User: What surface does this antibody Fv cover on its target, a bacterial iron-only hydrogenase system regulator?

Target: MDLRIAIVGIIVEDIKVSDKVNEVLHEYSQYIEGRMGLPKVDENVNVISIVMKAPQDEISAMTGKIGMIENVNCKAVYSRA

Starting design: VH: QVQLVQSGAEVKKPGSSVKVSCKASGGSISYLVISWVRQAPGQGLEWMGWILHALYDKNYAQKFQGRVIITADESSNTAYMELNSLKSEDTAVYYCAKELGGSGYGVVEEDPGGLDIWGQGTMVTVSS VL: DIVLTQTPLSLPVSLGDQASISCRSSQSLLLSYGSRHLHWYLQKPGQSPKLLIYKVSNRFSGVPDRFSGSGSGTDFTLKISRVEAEDLGVYFCSQSIVGGPITFGAGTKLELK

Modelled complex:
Amino acid sequence: MDLRIAIVGIIVEDIKVSDKVNEVLHEYSQYIEGRMGLPKVDENVNVISIVMKAPQDEISAMTGKIGMIENVNCKAVYSRA
Amino acid sequence: QVQLVQSGAEVKKPGSSVKVSCKASGGSISYLVISWVRQAPGQGLEWMGWILHALYDKNYAQKFQGRVIITADESSNTAYMELNSLKSEDTAVYYCAKELGGSGYGVVEEDPGGLDIWGQGTMVTVSS
Amino acid sequence: DIVLTQTPLSLPVSLGDQASISCRSSQSLLLSYGSRHLHWYLQKPGQSPKLLIYKVSNRFSGVPDRFSGSGSGTDFTLKISRVEAEDLGVYFCSQSIVGGPITFGAGTKLELK
Repeated sequence: MDLRIAIVGIIVEDIKVSDKVNEVLHEYSQYIEGRMGLPKVDENVNVISIVMKAPQDEISAMTGKIGMIENVNCKAVYSRA
Repeated sequence: QVQLVQSGAEVKKPGSSVKVSCKASGGSISYLVISWVRQAPGQGLEWMGWILHALYDKNYAQKFQGRVIITADESSNTAYMELNSLKSEDTAVYYCAKELGGSGYGVVEEDPGGLDIWGQGTMVTVSS
Repeated sequence: DIVLTQTPLSLPVSLGDQASISCRSSQSLLLSYGSRHLHWYLQKPGQSPKLLIYKVSNRFSGVPDRFSGSGSGTDFTLKISRVEAEDLGVYFCSQSIVGGPITFGAGTKLELK
């Protein structure tokens, strides 16, 4: 499979679920090139941006797992290549 | 410009616990990835775990899982490493260190480039 | 977990010699799609470790150009083109990854003959 570059945006709207989000990120750590975070954008809201380089299936799997967590929104933006 | 200053040396008995502190200056410890690394006398470096407090993220080395607790207190700008059920083989210098890339200013930035700033080390001696 | 094996464990040298230290990982650190990175540290007696080389070949600020790192996959090398007295100590390789564990090699002691 060809590698894709993606920016994955994660909005954690309840900091109580941070452990669940982080657990998934740990599972996919081999594909993560970098992480940026802006904590406390609102009282209980953290924003996380992940740069990934991985097969598309793996990016989709990670975003799907994170997006199914209650109070978490997760979307990927892919490079055009 | 980040600096890490650790608590002083400790002497402990087997079966007890130790809690080593690591106070940051020149940046907020919450936005840094802080690792704890130990070194037994005459031995190499052994990673124990890290904390990224602003994102509520932690990771512990498998060897220390269940015995180590790494925390941070934003108000005192201090990270802590607690090691429970001490044995004589836990005698070591304990270091805190930050990952390269993090400035400690306003945002979390992770681009792992090794540990660039180290505390001075804390000697923990476990003896009966 | 990744295991890093350093060779030699002890490297006796004369000042002015070229020195070469090897670090081999138990799994490939594929740079083309992996985010696992290999670093080198020097620890002098009584001091905290200091970062020398990060991400295989990048010299950290203030590190002399006689130090160079190279390698890929499973095999990595630190070279010192001309050893000086200030270079003596124990060298560690290490790997790191975003959100994952850090590991260290056992160390290589660079010492005078």

Reply: It covers a helical stretch and the neighbouring strands. All structures and binding effects here are computed rather than measured, so they may be mistaken.

Binder residues carry HC for heavy chain or LC for light chain, and unprefixed residues are the target's. Numbering is sequential along each chain, not by an antibody scheme. CDR-H2 lies across Asn22, His26 and Arg35, CDR-H3 runs beside the strand from Arg35 to Gly37, and the light chain covers Ser29 to Glu33.

User: Is HC Leu52Phe/Val107Ile with LC Ser35Leu predicted to strengthen or weaken binding?

Reply: Predicted to weaken it greatly. LC Ser35 in CDR-L1 hydrogen-bonds to the backbone of Gln30 and Ile32, which a leucine side chain cannot do. Both HC positions start with only marginal contact. The variant has no reliable modelled placement, so the cause is uncertain.

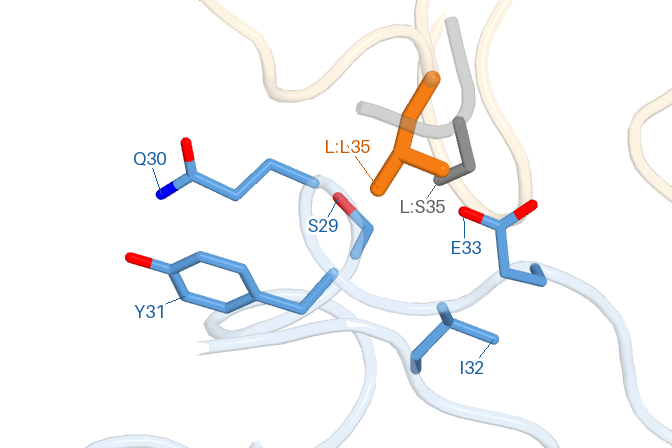
LC Ser35Leu near Gln30, Ile32 and Glu33, with the old side chain gray, the new one orange and target residues blue. Throughout, dashed lines are the polar contacts of just the one model drawn; the text counts only contacts that most of the models share.

User: Is HC Tyr31His/Leu55Phe deleterious to binding?

Reply: No, it is predicted to be advantageous, and both changes carry forward. HC residue 31 in CDR-H1 rests on Pro39 either way. In CDR-H2, HC Phe55 keeps leucine's contacts with Gly37 and Ile48 and trades Arg35 for Leu38, Pro39 and Asn46. The ring plausibly covers this largely nonpolar patch more fully, though its effect is not isolated.

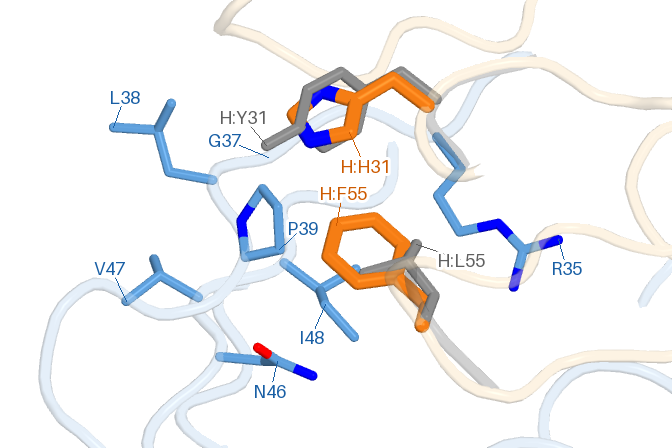
HC Tyr31His/Leu55Phe near Gly37, Pro39 and Ile48.

User: I need a binder at least as good as the best design so far. Does LC Tyr33Trp clear that bar?

Reply: Yes, it matches it in the predictions, but is not adopted. Tyrosine at this CDR-L1 position lies against Leu3 and Tyr31; tryptophan keeps only Tyr31, suggesting the Leu3 contact matters little.

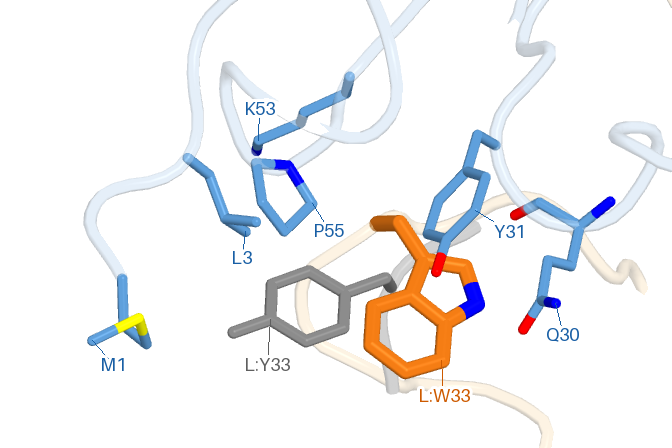
LC Tyr33Trp near Leu3 and Tyr31.

User: Hypothetically, would HC Tyr56Gly with LC Tyr33Asp/Ser35Gln make binding worse or better?

Reply: Far worse, as modelled. HC Gly56 keeps the backbone hydrogen bond to Asn22 but has no ring to cover Ile15 and Ser18. LC Asp33 leaves Leu3 and Tyr31, while LC Gln35 gains packing from Gln30 to Glu33 and a hydrogen bond to Glu33. The lost aromatic packing may outweigh that gain.

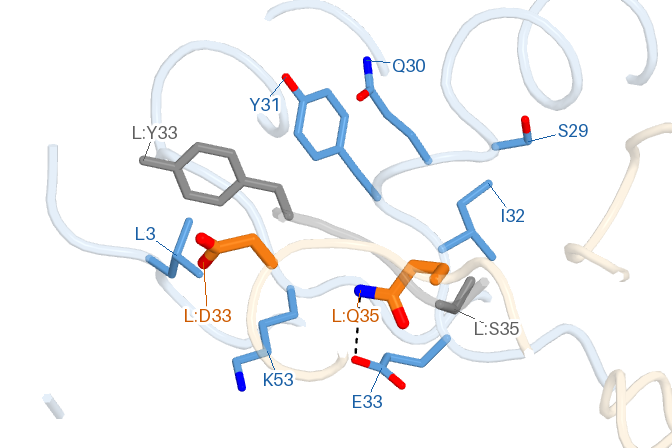
LC Tyr33Asp/Ser35Gln near Gln30, Tyr31 and Glu33.

User: Is the LC Gly99Ile variant worse at binding than the best design so far?

Reply: No, it is predicted to be better, and it is kept. Glycine in CDR-L3 only grazes the target, whereas isoleucine settles against Leu25, His26, Ser29, Ile32 and Arg35. Its branched hydrocarbon probably fills a hollow between helix and strand, burying nonpolar surface.

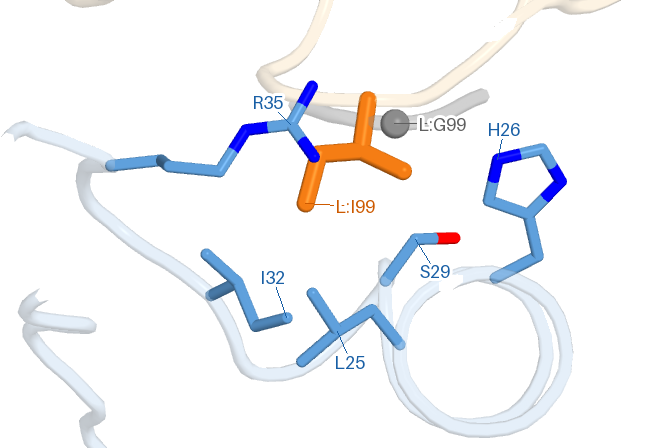
LC Gly99Ile near Leu25, His26, Ser29, Ile32 and Arg35.

User: What happens to binding when the binder carries HC Glu110Ala?

Reply: Predicted binding deteriorates. This CDR-H3 residue retains its main-chain hydrogen bond with Arg35, but loses the salt bridge and packing against that arginine. A long, negatively charged side chain appears to be worth having there.

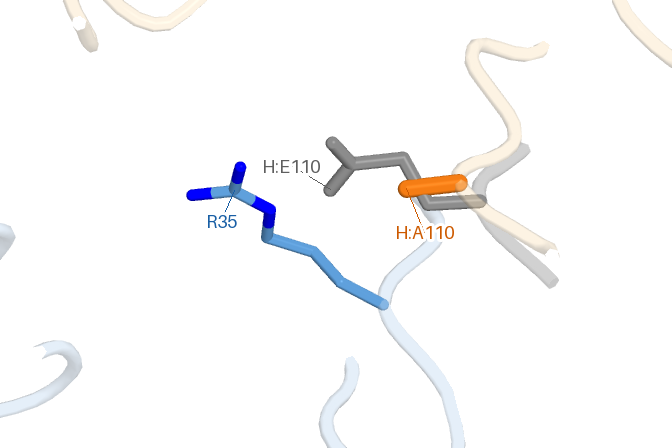
HC Glu110Ala beside Arg35.

User: Is HC Tyr56Asp/Glu110Tyr with LC Ile99Leu predicted to strengthen or weaken binding?

Reply: Predicted to weaken it sharply. HC Asp56 gives up Ile15 and Ser18, HC Tyr110 loses the salt bridge and packing with Arg35, and LC Leu99 holds only Leu25 and Arg35. With all these sites altered together, the blame cannot be divided.

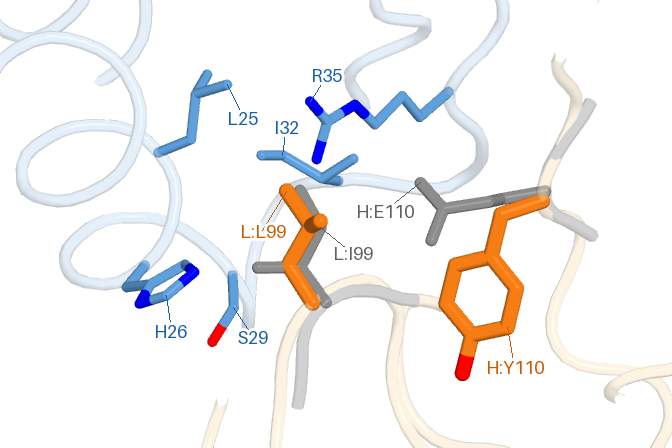
LC Ile99Leu and HC Glu110Tyr near Leu25, Ile32 and Arg35.

User: Is LC Tyr33Arg/Gly34Leu deleterious?

Reply: No, it is predicted to be neutral, and is not kept. LC Arg33 leaves Leu3, Gln30 and Tyr31 and merely brushes Lys53. LC Leu34 loses glycine's backbone hydrogen bonds to Gln30 and Glu33. This part of CDR-L1 seems to contribute little despite its contacts.

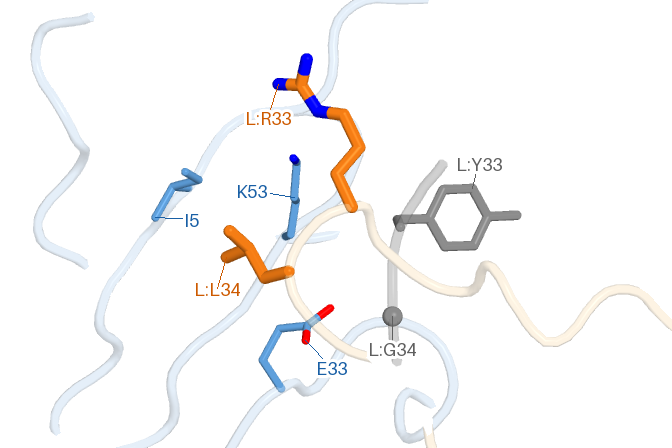
LC Tyr33Arg/Gly34Leu near Glu33 and Lys53, with the old binder laid onto the new pose.

User: Does HC His31Tyr with LC Gly34Ser at least equal the best design so far?

Reply: Yes, predicted binding matches it, and the design stays unchanged. HC Tyr31 meets Pro39 as histidine does. LC Ser34 loses the backbone bonds to Gln30 and Glu33, while LC Ser35 gains bonds to Gln30 and Ile32, perhaps compensating. Restoring tyrosine without evident cost hints that HC Phe55 drives the earlier paired gain.

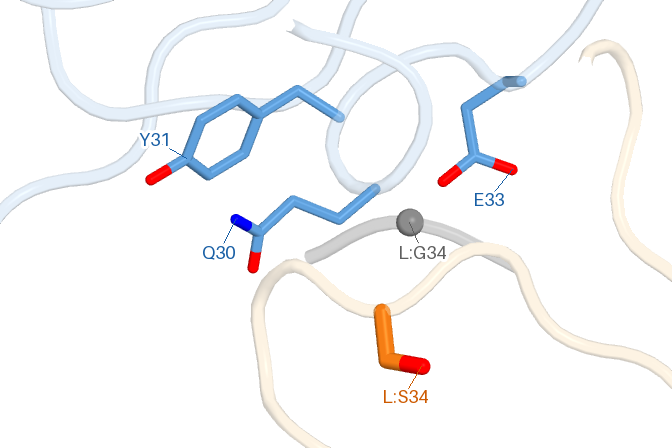
LC Gly34Ser near Gln30, Tyr31 and Glu33.

User: Would LC Ile99Asn make this a worse binder or a better one?

Reply: Much worse, by prediction. Asparagine keeps Leu25 but no longer fits against His26, Ser29, Ile32 or Arg35. It is close to isoleucine in size, so the likely problem is a polar amide in a site that favors hydrocarbon.

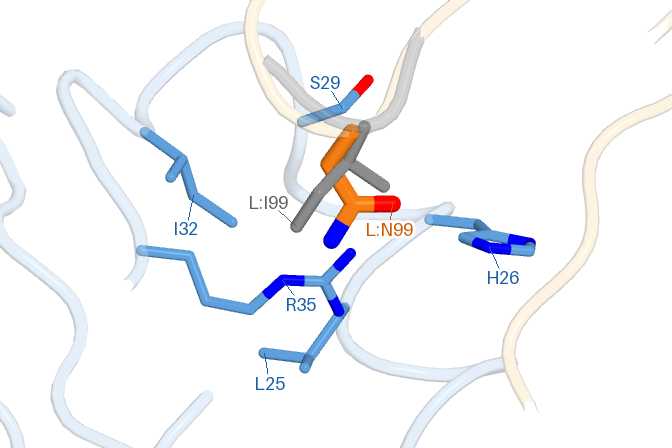
LC Ile99Asn near Leu25, His26 and Ile32.

User: Is HC Phe55Leu/Gly106Asp with LC Ile99Val worse than the best design so far?

Reply: Yes, its computed binding is worse. HC Leu55 loses Pro39, Asn46 and Ile48, and LC Val99 no longer reaches Leu25 or Ile32. HC residue 106 only skims Leu38 and Pro39 in either form. The smaller hydrophobic side chains probably underfill their sites, though no change is isolated.

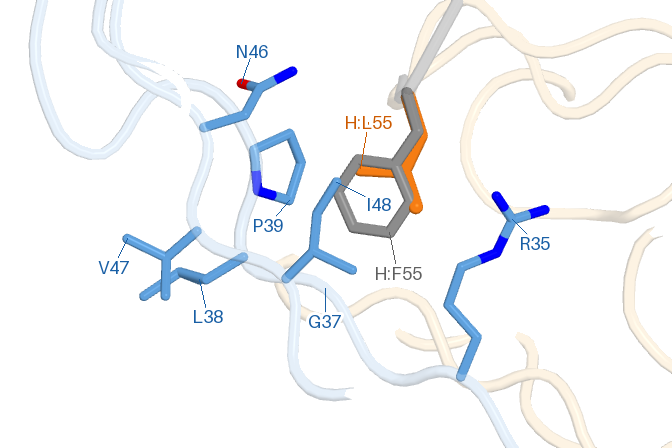
HC Phe55Leu near Pro39, Asn46 and Ile48.

User: What happens with HC Glu109Phe/Pro112Asn and LC Ile97Gln?

Reply: Binding is expected to improve, and all three carry forward. In CDR-L3, LC Gln97 hydrogen-bonds to Ser29, which isoleucine hardly reaches. In CDR-H3, HC residue 109 still only brushes Arg35 and Met36, and HC residue 112 has no stable contact before or after. The new bond may help, but some contacts elsewhere disappear, so the explanation is incomplete.

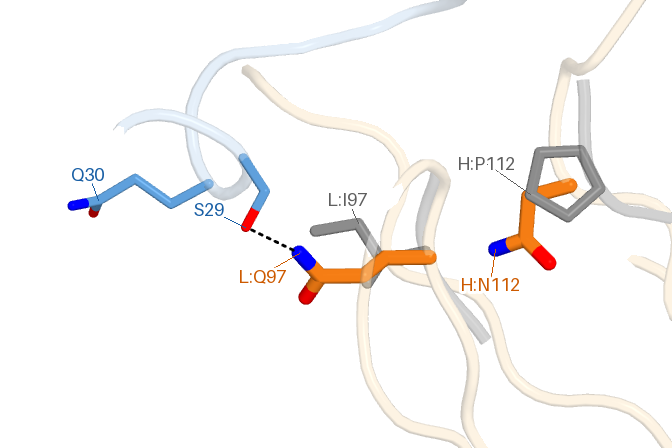
LC Ile97Gln and HC Pro112Asn, shown with Ser29 and Gln30.

User: Is HC Asp57His predicted to strengthen or weaken binding?

Reply: Neither; predicted binding stays about the same, and aspartate remains. Histidine preserves this CDR-H2 position's packing against Asn22 and His26 and its hydrogen bond to His26. A hydrogen bond replaces the salt bridge to Arg35, suggesting that negative charge is optional here.

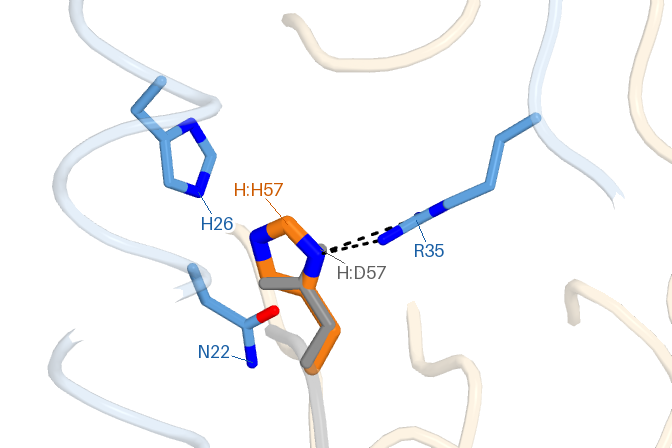
HC Asp57His near Asn22, His26 and Arg35.

User: Is HC Tyr56Pro/Asp57Ser deleterious?

Reply: Yes, it is predicted to be severely so. HC Pro56 keeps Ile15 but loses Ser18. HC Ser57 hydrogen-bonds to Asn22 and Arg35 but gives up His26 and the salt bridge. Neighbouring backbone hydrogen bonds also change partners, so proline may be distorting the loop.

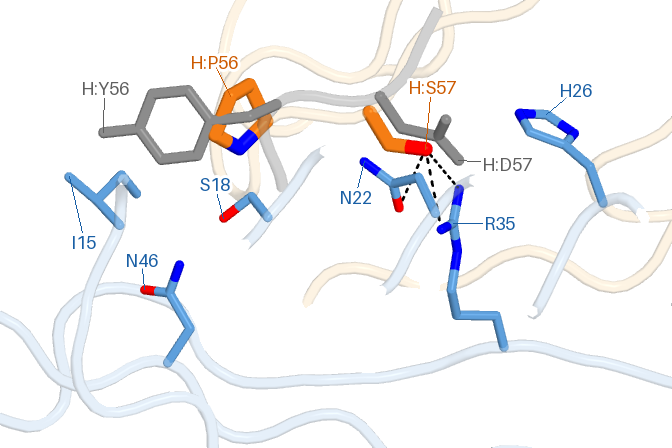
HC Tyr56Pro/Asp57Ser near Ile15, Ser18, Asn22, His26 and Arg35.

User: Does LC Gly34Tyr clear the bar set by the best design so far?

Reply: Yes, it is modelled as level, without replacing it. Tyrosine exchanges a backbone hydrogen bond to Glu33 for packing against Leu3 and Lys53, apparently an even trade.

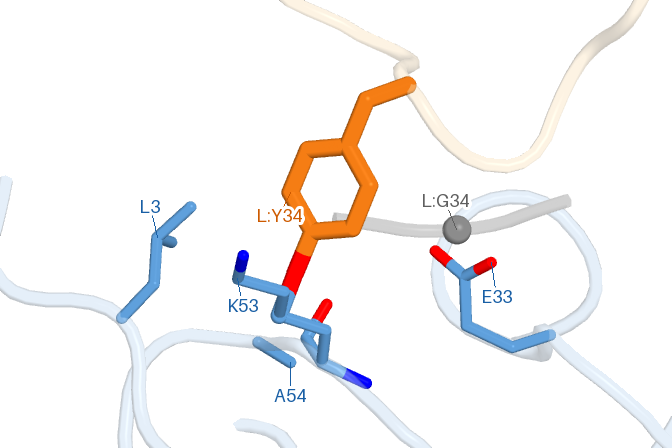
LC Gly34Tyr near Leu3, Glu33 and Lys53, with the old binder laid onto the new pose.

User: Hypothetically, would LC Tyr33Trp make the present design worse or better?

Reply: Neither, in the predictions, so tyrosine stays. Tyrosine now touches Leu3, Gln30, Tyr31 and Lys53. Tryptophan lies against Leu3 and Tyr31 and hydrogen-bonds to Gln30, with no evident benefit from the larger ring.

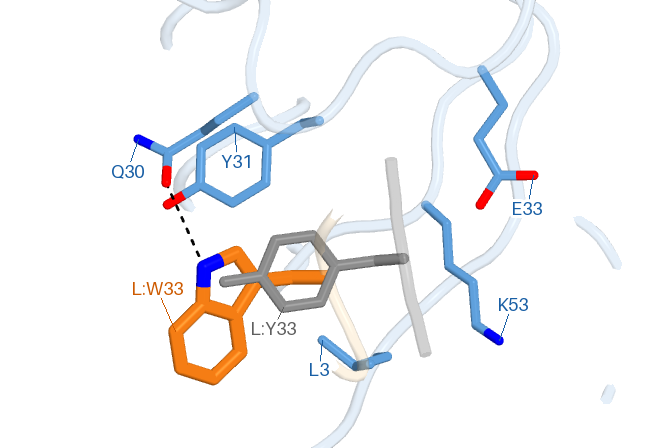
LC Tyr33Trp near Leu3, Gln30, Tyr31 and Lys53.

User: Is LC Tyr33Asp worse at binding than the best design so far?

Reply: No, it is predicted to be equivalent, and is not adopted. Aspartate loses the ring's packing and only skirts the surface, so that packing looks dispensable. This points to HC Tyr56Gly or LC Ser35Gln for the loss in the earlier trial containing this change, although the surrounding design differs.

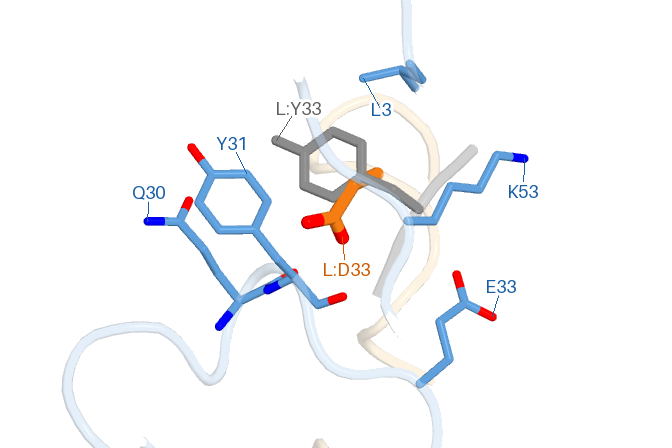
LC Tyr33Asp near Gln30, Tyr31, Glu33 and Lys53.

User: What happens when the binder carries HC Trp50Leu/Asp57Met/Phe109Arg?

Reply: Predicted binding deteriorates steeply. HC Met57 still touches Asn22 but loses His26 and the Arg35 salt bridge. HC Leu50 loses tryptophan's faint contact with His26 and Arg35, and HC Arg109 stays at the fringe of Arg35 and Met36. Removing polar partners while adding positive charge near Arg35 is a plausible combined cause.

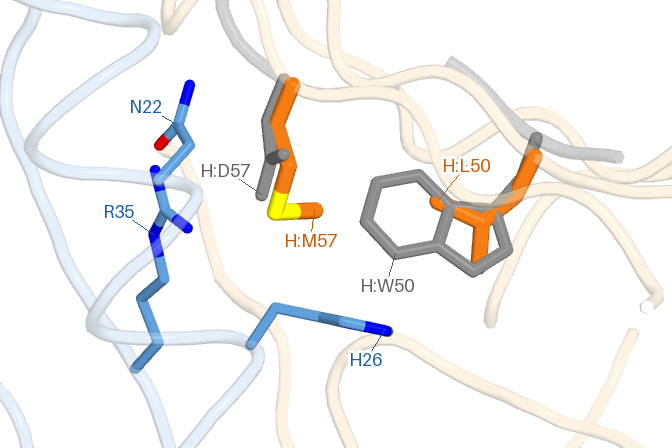
HC Trp50Leu/Asp57Met near Asn22, His26 and Arg35.

User: Which design is best overall?

Reply: The one carrying HC Tyr31His/Leu55Phe/Glu109Phe/Pro112Asn and LC Ile97Gln/Gly99Ile. It is predicted to bind far better than the start, with a confidently modelled interface.

Final design: VH: QVQLVQSGAEVKKPGSSVKVSCKASGGSISHLVISWVRQAPGQGLEWMGWILHAFYDKNYAQKFQGRVIITADESSNTAYMELNSLKSEDTAVYYCAKELGGSGYGVVFEDNGGLDIWGQGTMVTVSS VL: DIVLTQTPLSLPVSLGDQASISCRSSQSLLLSYGSRHLHWYLQKPGQSPKLLIYKVSNRFSGVPDRFSGSGSGTDFTLKISRVEAEDLGVYFCSQSQVIGPITFGAGTKLELK

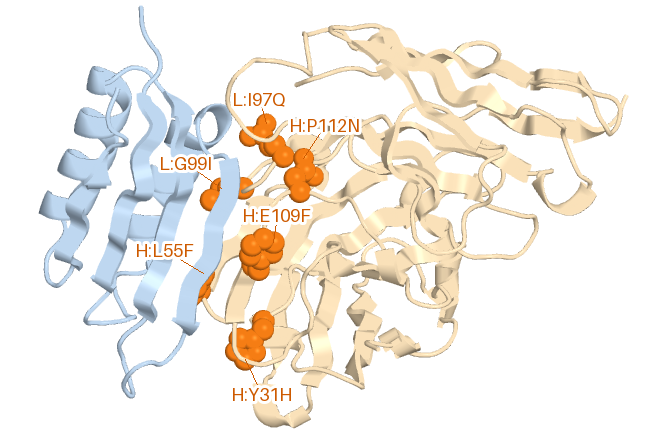
The whole final complex, with the target pale blue, the binder pale orange and side chains that differ from the start as orange spheres.

User: What does this target want from a binder?

Reply: The predictions favor well-fitted hydrophobic side chains on either side of Arg35. The clearest case is LC Ile99 against Leu25 and Ile32, where glycine and asparagine each fare worse; leucine and valine make less contact and appear only in losing combinations. HC Phe55 over Gly37, Pro39 and Ile48 is also favored, though never tested alone.

Arg35 itself appears to want polar partners: an acidic side chain at HC Glu110, and aspartate or histidine at HC position 57 to bridge it to His26. The favored design also retains HC Tyr56 against Ile15 and Ser18, and the backbone pairing of HC Val108 and HC Glu110 with the target's strand. LC Gln97 may help at Ser29, but shares credit with its companion changes.

LC positions 33 and 34 tolerate varied side chains without predicted gain. The predictions argue against removing the HC Glu110 salt bridge or putting a tiny or polar residue at LC position 99. On the weaker evidence of combined changes, they also disfavor stripping the rings from HC positions 55 and 56, or breaking the link from HC position 57 to His26.